The target is the helicase ATP-binding domain of reverse gyrase subunit B from Nanoarchaeum equitans. Its sequence is: FIRAYKGYSFSIIAPTGMGKTTFALVNALYWGKKGKKVYIIVPTRTLVKQLYEKINVFAERVGFDNIIVAYYGNNKQKKEAKELIKDGAFSILITSNQFLSRNFDLLKNNYFDIIFADDVDSIMKSSKNIDRILYLLGFSETTIEKAMQLIKLKISGKDLE

The site is a strand with exposed backbone, flanked by helices and loops that offer both nonpolar and charged side chains. The starting design is a 63-residue minibinder: MRPLLVINFTRESGIRMLRYVRRRHREEGRLTPELERFFRDKIAALERGELPDGYLAIPLPER

The binder's first strand pairs with the target, with Leu4 and Val6 making backbone hydrogen bonds to target Asp113, Ile115 and Ala117. On one side, the binder's first helix covers target Val120, Met124, Ile130, Leu134 and Phe139. On the other, binder Tyr55 reaches from a loop to target Lys20, Phe23 and Ala24.

All structures and binding changes come from a computer model's assessment of each variant's interface, not from measurement. Mutations are always in the binder, and each variant is built on and compared with the baseline, the best design so far.

With p.Tyr20Phe + p.Tyr55Glu, predicted affinity falls sharply. In the baseline, binder Tyr20 hydrogen-bonds to target Asp131 from the first helix, and binder Tyr55 to target Asp118. Phenylalanine lacks the hydroxyl, while glutamate replaces a packed ring with a negative charge near an aspartate. Either could be costly, but the model finds no reliable placement for this variant, so its contacts are unknown.

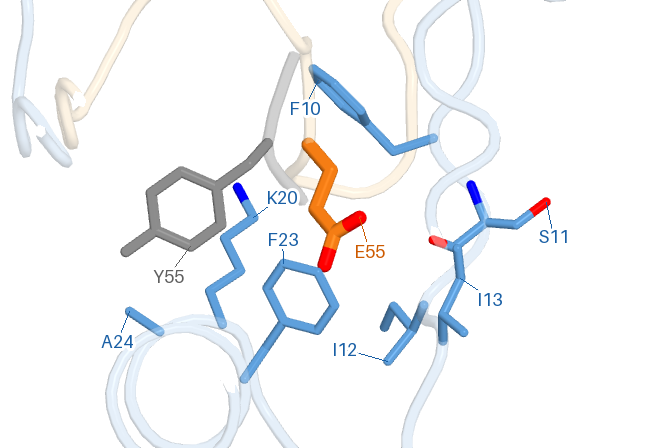
The p.Tyr55Glu variant laid onto the earlier pose, with the old side chain gray, the new one orange, and target residues including Lys20, Phe23 and Ala24 blue. Each close-up shows one of several predicted models, with close polar atoms joined by dashes; only those that persist from model to model count as bonds in the text.

The loop mutation p.Arg30Asp gives a predicted loss. Arginine only grazes target Gly138, and aspartate has no consistent partner. Farther away, binder Thr10 loses its hydrogen bond to target Asp121. The charge reversal may act indirectly, since the local contacts explain little.

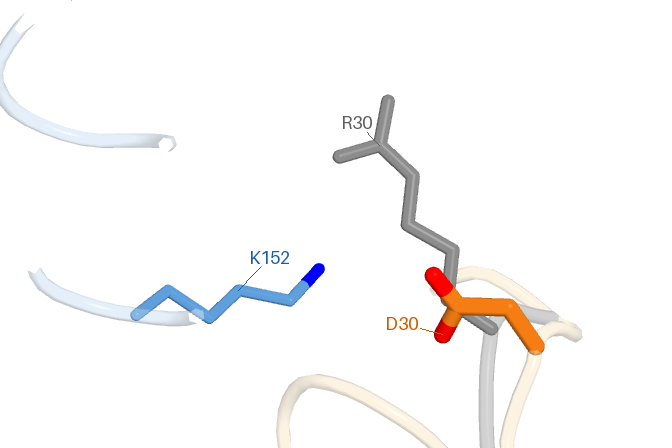
The p.Arg30Asp site and target Lys152, with the old binder laid onto the new pose.

Predicted affinity falls with p.Gly54Pro. Glycine in this loop lightly brushes target Phe10 and Lys20. Proline rests against that lysine, but binder Phe9, Thr10 and Ser13 lose contacts at target Val120 and Asp121. Its restricted backbone may shift the fit enough to outweigh the local packing.

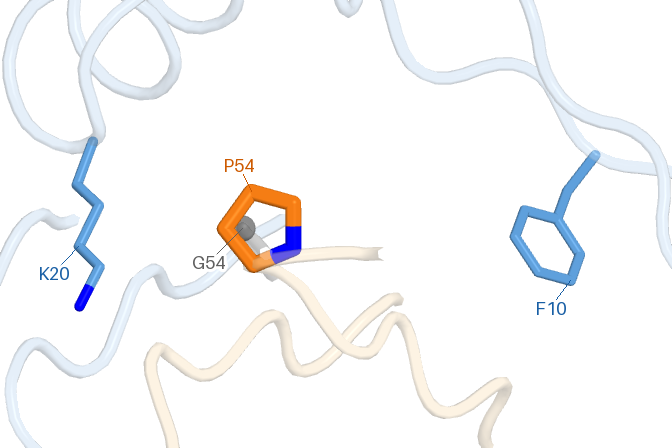
The p.Gly54Pro site beside target Phe10 and Lys20.

The pair p.Arg16Ala + p.Met17Ile leaves predicted affinity about level and is not retained. In the first helix, alanine gives up most of arginine's contact with target Met124, while isoleucine keeps methionine's partners, target Val120, Met124 and Ile130. This nonpolar patch seems to accept either hydrophobic shape.

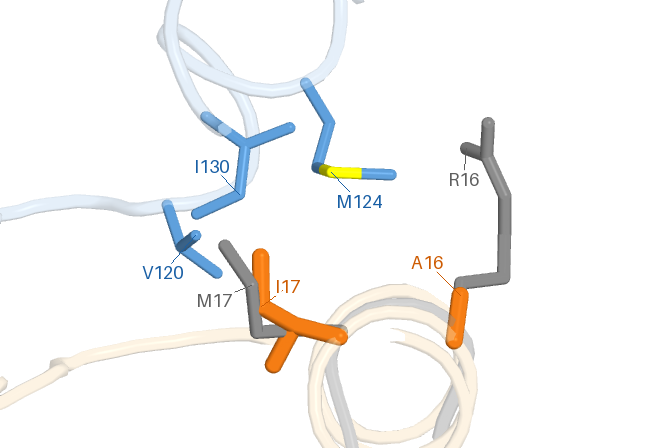
Mutations p.Arg16Ala + p.Met17Ile with target Val120, Met124 and Ile130.

For p.Lys42Leu, in the second helix, the prediction is essentially unchanged. A glancing contact with target Tyr8 becomes one with target Tyr5, so leucine apparently finds little surface to bury. The starting design remains the baseline.

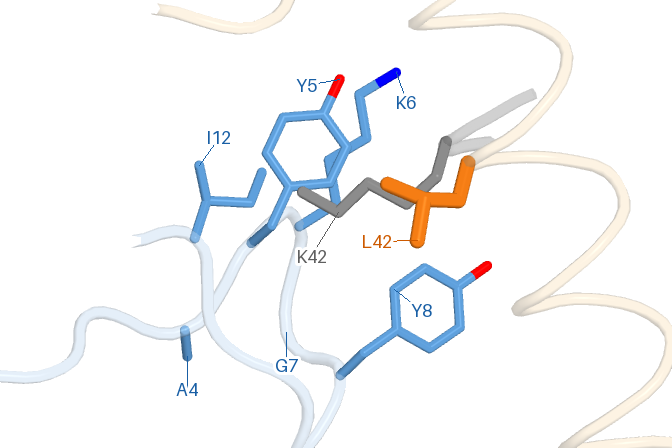
The p.Lys42Leu site near target Tyr5, Tyr8 and Ile12.

With p.Glu28Phe, predicted affinity rises. Glutamate in the first helix lies against target Phe139 and Ser140 and hydrogen-bonds to the serine. Phenylalanine gives up those bonds but keeps both neighbours and reaches target Glu141 and Ile144. Covering nonpolar surface plausibly pays more here than polar bonds that compete with water. This variant becomes the baseline.

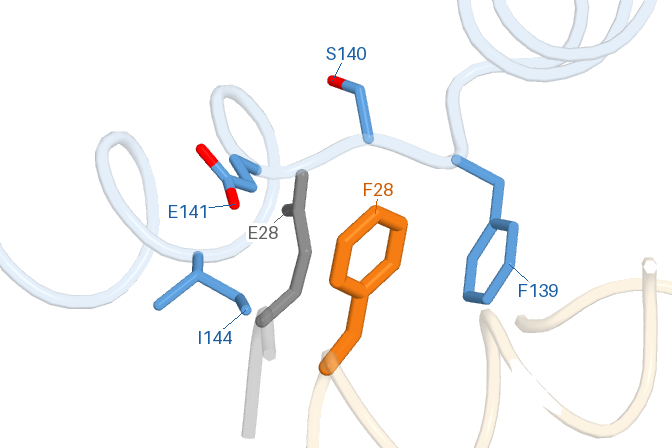
The p.Glu28Phe site with target Phe139, Ser140, Glu141 and Ile144.

Combining p.Val6Leu + p.Leu51Trp produces a predicted loss. Binder Leu6 preserves valine's strand pairing and its contact with target Phe116. Binder Leu51, in a loop, skims target Ile13, whereas tryptophan finds no lasting partner. Neither larger side chain adds a contact of its own, and the cause of the loss is unclear.

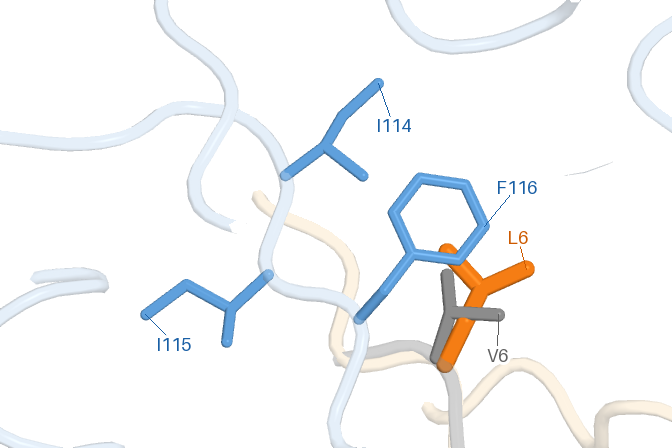
The p.Val6Leu site alongside target Ile114, Ile115 and Phe116.

Predicted affinity drops for p.Leu4Arg + p.Tyr55Met. Arginine maintains the strand's backbone bonds but loses leucine's packing against target Tyr5 and Ile114. Methionine keeps target Lys20 and Phe116 and adds a backbone bond to target Ile12, yet gives up tyrosine's contacts with target Phe23, Ala24 and Asp118. Reduced nonpolar coverage at either position could be responsible.

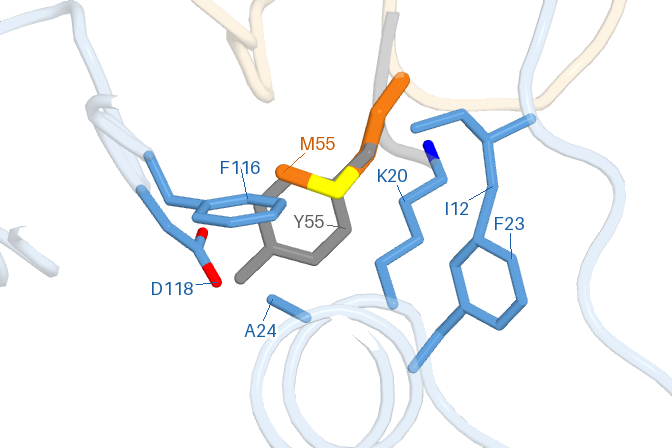
The p.Tyr55Met site among target Ile12, Lys20, Phe23, Ala24, Phe116 and Asp118.

The variant p.Leu5Lys + p.Gly54Tyr brings a large predicted loss. In the baseline, binder Leu5 sits loosely beside target Ile115, Ile133 and Leu137, and binder Gly54 just reaches target Lys20. No dependable complex emerges for the variant. A charge in nonpolar surroundings and a bulky ring in place of a flexible glycine are both plausible causes.

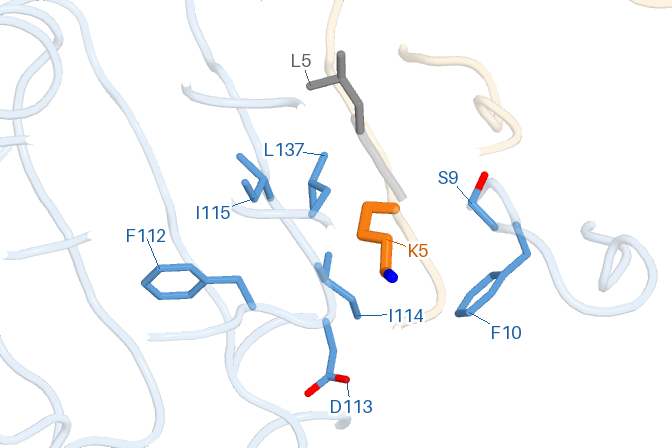
The p.Leu5Lys site with target residues including Ile114, Ile115 and Leu137.

In the second strand, p.Leu56His + p.Ala57Val lowers predicted affinity steeply. Histidine, like leucine, has only faint contact with target Ser11, and valine meets target Ile12 as alanine does. Elsewhere, binder Arg24 loses its contact with target Leu134. These modest differences do not explain so large a fall.

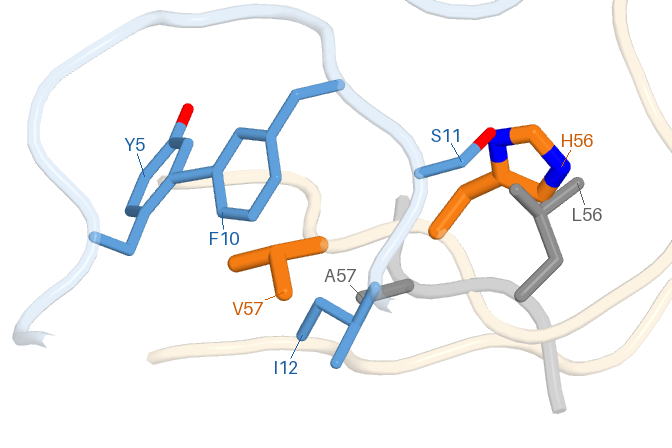
Mutations p.Leu56His + p.Ala57Val with target Tyr5, Phe10, Ser11 and Ile12.

The pair p.Val6Tyr + p.Leu60Met yields a predicted gain. Tyrosine keeps valine's backbone bonds and contact with target Phe116, and extends to target Phe23 and Ile114. Methionine, in the binder's tail, has the same partners as leucine: target Leu134, Leu137 and Phe139. A ring joining the target's aromatic cluster is an attractive explanation, though neither mutation is tested alone. Both enter the baseline.

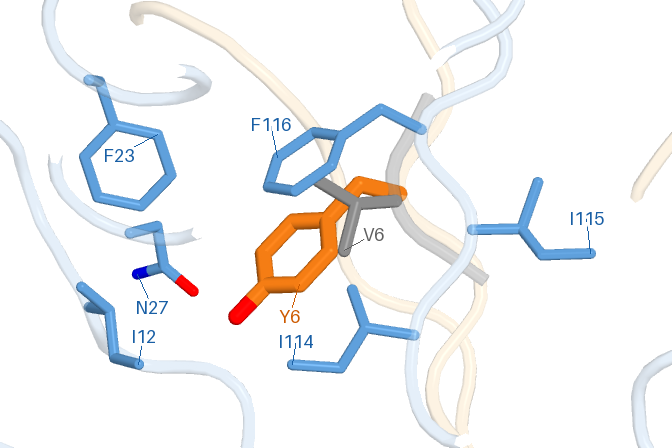
The p.Val6Tyr site with target residues including Phe23, Ile114 and Phe116.

With p.Phe28Val + p.Ala57Trp, the predicted loss is large. Binder Phe28 lies against target Phe139 and Ile144, whereas the shorter valine merely grazes target Ser140. Binder Ala57 contacts target Phe10 in this baseline, but tryptophan settles against nothing on the target. One side chain may be too small and the other too large; their effects cannot be separated.

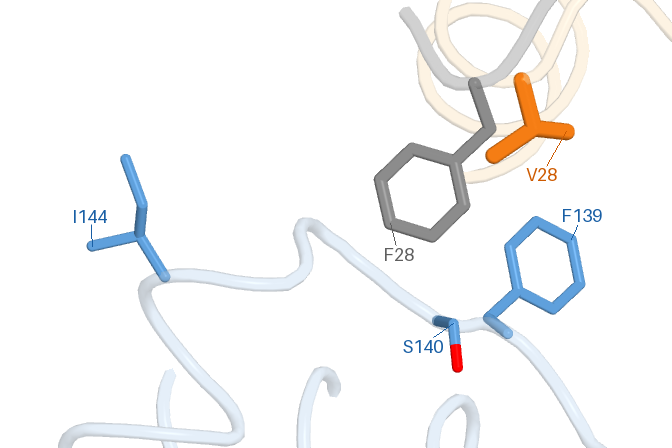
The p.Phe28Val site beside target Phe139, Ser140 and Ile144.

Predicted affinity falls with p.Arg2Asp + p.Glu34Tyr. Near the binder's amino terminus, both arginine and aspartate lightly touch target Asp113, so the mutation may introduce repulsion. In the second helix, tyrosine loses glutamate's contact with target Tyr8, which could also contribute.

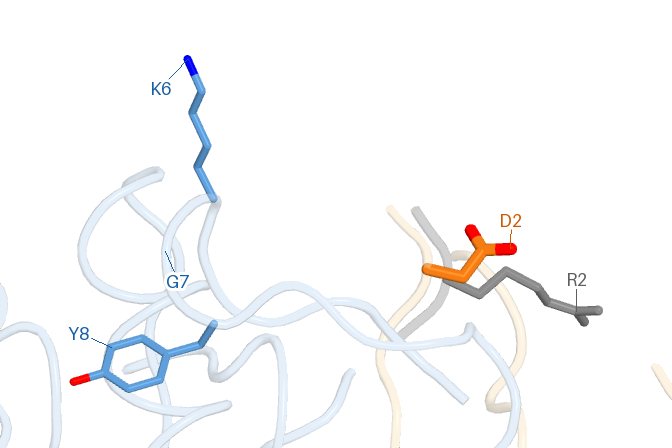
The p.Arg2Asp site with target Lys6, Gly7 and Tyr8.

The combination p.Arg24His + p.Tyr55Phe makes little predicted difference, and the baseline stays. Histidine in the first helix loses arginine's salt bridge to target Asp131 but still covers target Leu134 and Phe139. Phenylalanine loses the hydrogen bond to target Asp118 but retains all of tyrosine's packing partners. At these two positions, packing appears to matter more than the polar bonds.

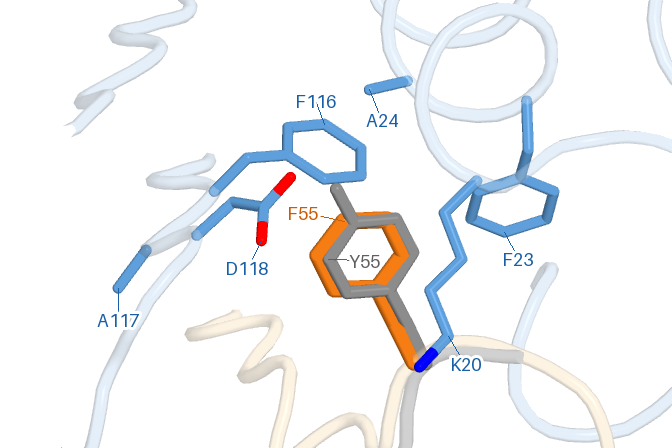
The p.Tyr55Phe site with target residues including Lys20, Phe23, Phe116 and Asp118.

For p.Ile7Tyr + p.Ser13His, predicted affinity falls a long way. Binder Ile7, in the first strand, rests on target Val120, while tyrosine contacts target Ile123 and Met124 instead. In the first helix, histidine exchanges serine's hydrogen bond to target Asp121 for packing against target Val120 and Met124. Binder Asn8 also loses a backbone bond to target Val120, suggesting that the added bulk crowds this corner.

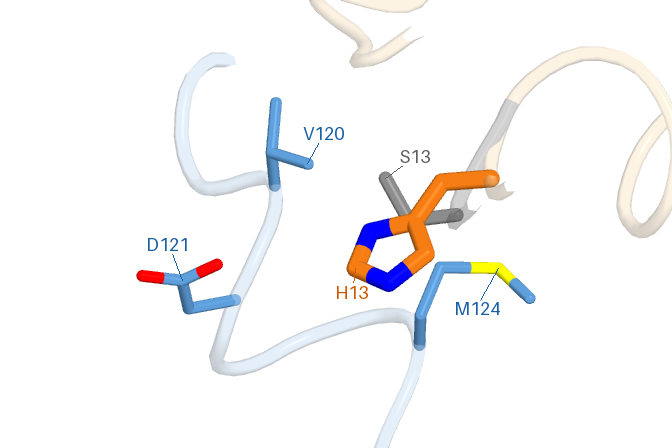
The p.Ser13His site with target Val120, Asp121 and Met124.

Predicted affinity rises with p.Ser13Thr + p.Phe38Tyr. Threonine, one methyl group larger than serine, trades the bond to target Asp121 for contact with target Met124. In the second helix, either ring lies against target Phe10. Binder Asn8 also rearranges, leaving its hydrogen bond with target Asp118 and directing its side chain to the backbone of target Asp119 and Val120. The gain cannot be assigned to one mutation, and both are carried forward.

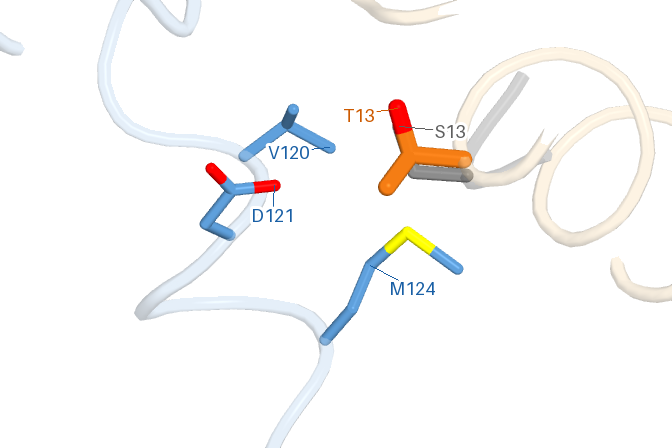
The p.Ser13Thr site with target Val120, Asp121 and Met124.

The single mutation p.Tyr20Trp causes a large predicted loss. Like tyrosine, tryptophan touches target Ser127 and Ile130 and hydrogen-bonds to target Asp131, but it no longer covers target Leu134. Binder Asn8 also reverts to its earlier bonding pattern. The larger ring may seat the helix differently, even with the hydrogen bond intact.

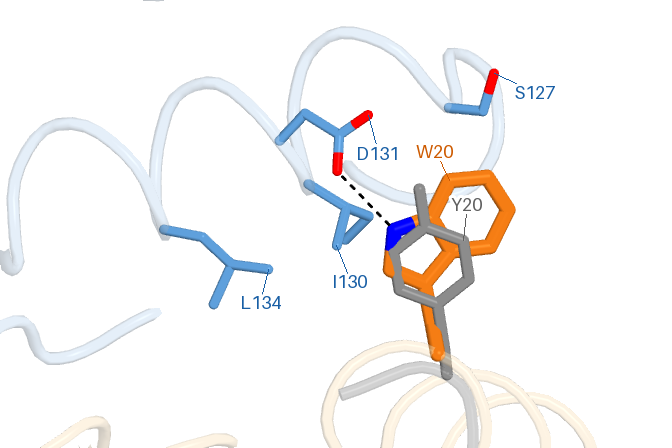
The p.Tyr20Trp site among target Ser127, Ile130, Asp131 and Leu134.

With p.Arg24Leu + p.His25Tyr, predicted affinity declines. Both helix positions still touch target Phe139, and leucine reaches target Ala147, but arginine's salt bridge to target Asp131 and packing against target Leu134 are gone. Since the earlier histidine variant tolerates losing that bridge, the lost packing or the new tyrosine is a likelier cause.

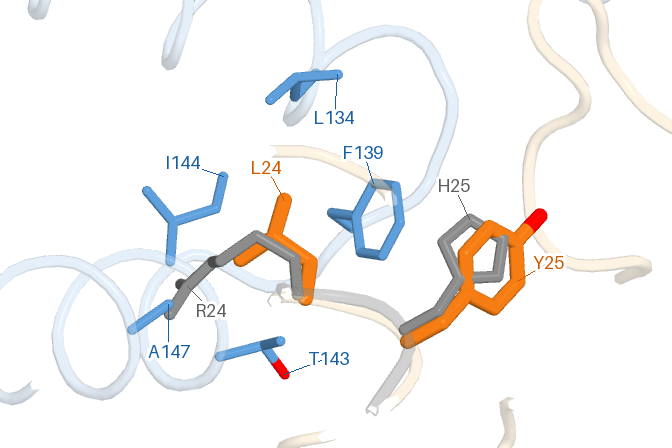
Mutations p.Arg24Leu + p.His25Tyr near target Leu134, Phe139 and Ala147, with the old binder laid onto the new pose.

Predicted affinity falls sharply for p.Asn8Phe, in the loop after the first strand. Phenylalanine keeps the backbone bond to target Ala117 and lies against target Lys20 and Asp118, but cannot reproduce asparagine's side-chain bonds to the backbone of target Asp119 and Val120. This polar spot seems to call for a compact hydrogen-bonding group.

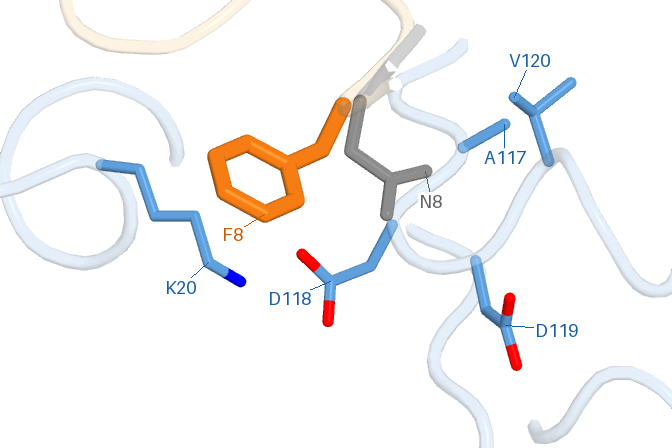
The p.Asn8Phe site with target Lys20 and Ala117 through Val120.

The best design overall carries p.Val6Tyr + p.Ser13Thr + p.Glu28Phe + p.Phe38Tyr + p.Leu60Met, with a confidently modelled interface and a large predicted gain over the start. Its sequence is: MRPLLYINFTRETGIRMLRYVRRRHREFGRLTPELERYFRDKIAALERGELPDGYLAIPMPER

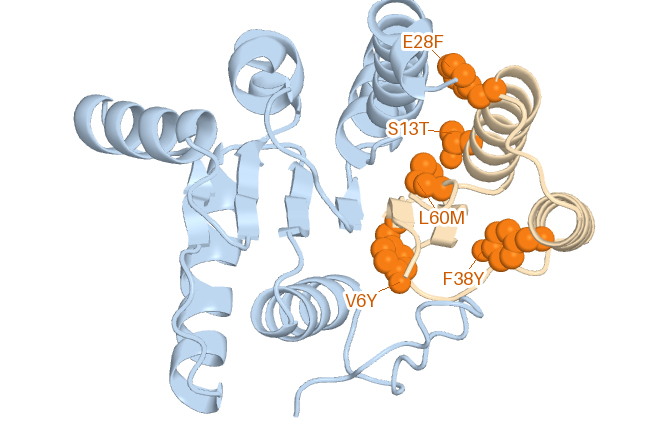
The whole final complex, with the target pale blue, the binder pale orange, and side chains that differ from the start as orange spheres.

For this target, the predictions favor a binder strand paired with target Asp113 through Ala117 and backed by hydrophobic side chains: leucines at binder positions 4 and 5, tyrosine at 6 and isoleucine at 7. Just beyond it, they favor asparagine at binder position 8 to bond with the target's backbone, and a small residue such as threonine at 13.

Along the binder's first helix, the preferred pattern is a nonpolar side chain at 17, tyrosine at 20, a residue at 24 that covers target Leu134 and Phe139, and phenylalanine at 28 beside target Phe139. Leucine or methionine at binder position 60 covers the same patch. Across the strand, binder position 55 is best served by an aromatic ring against target Phe23 and Phe116, with the hydroxyl apparently optional.

The predictions disfavor phenylalanine at binder position 8, tryptophan at 20, aspartate at 30 and proline at 54. Less certainly, because the evidence comes from paired mutations, they also disfavor charges at 4, 5 and 55, large rings at 7 and 13, and added bulk at 57.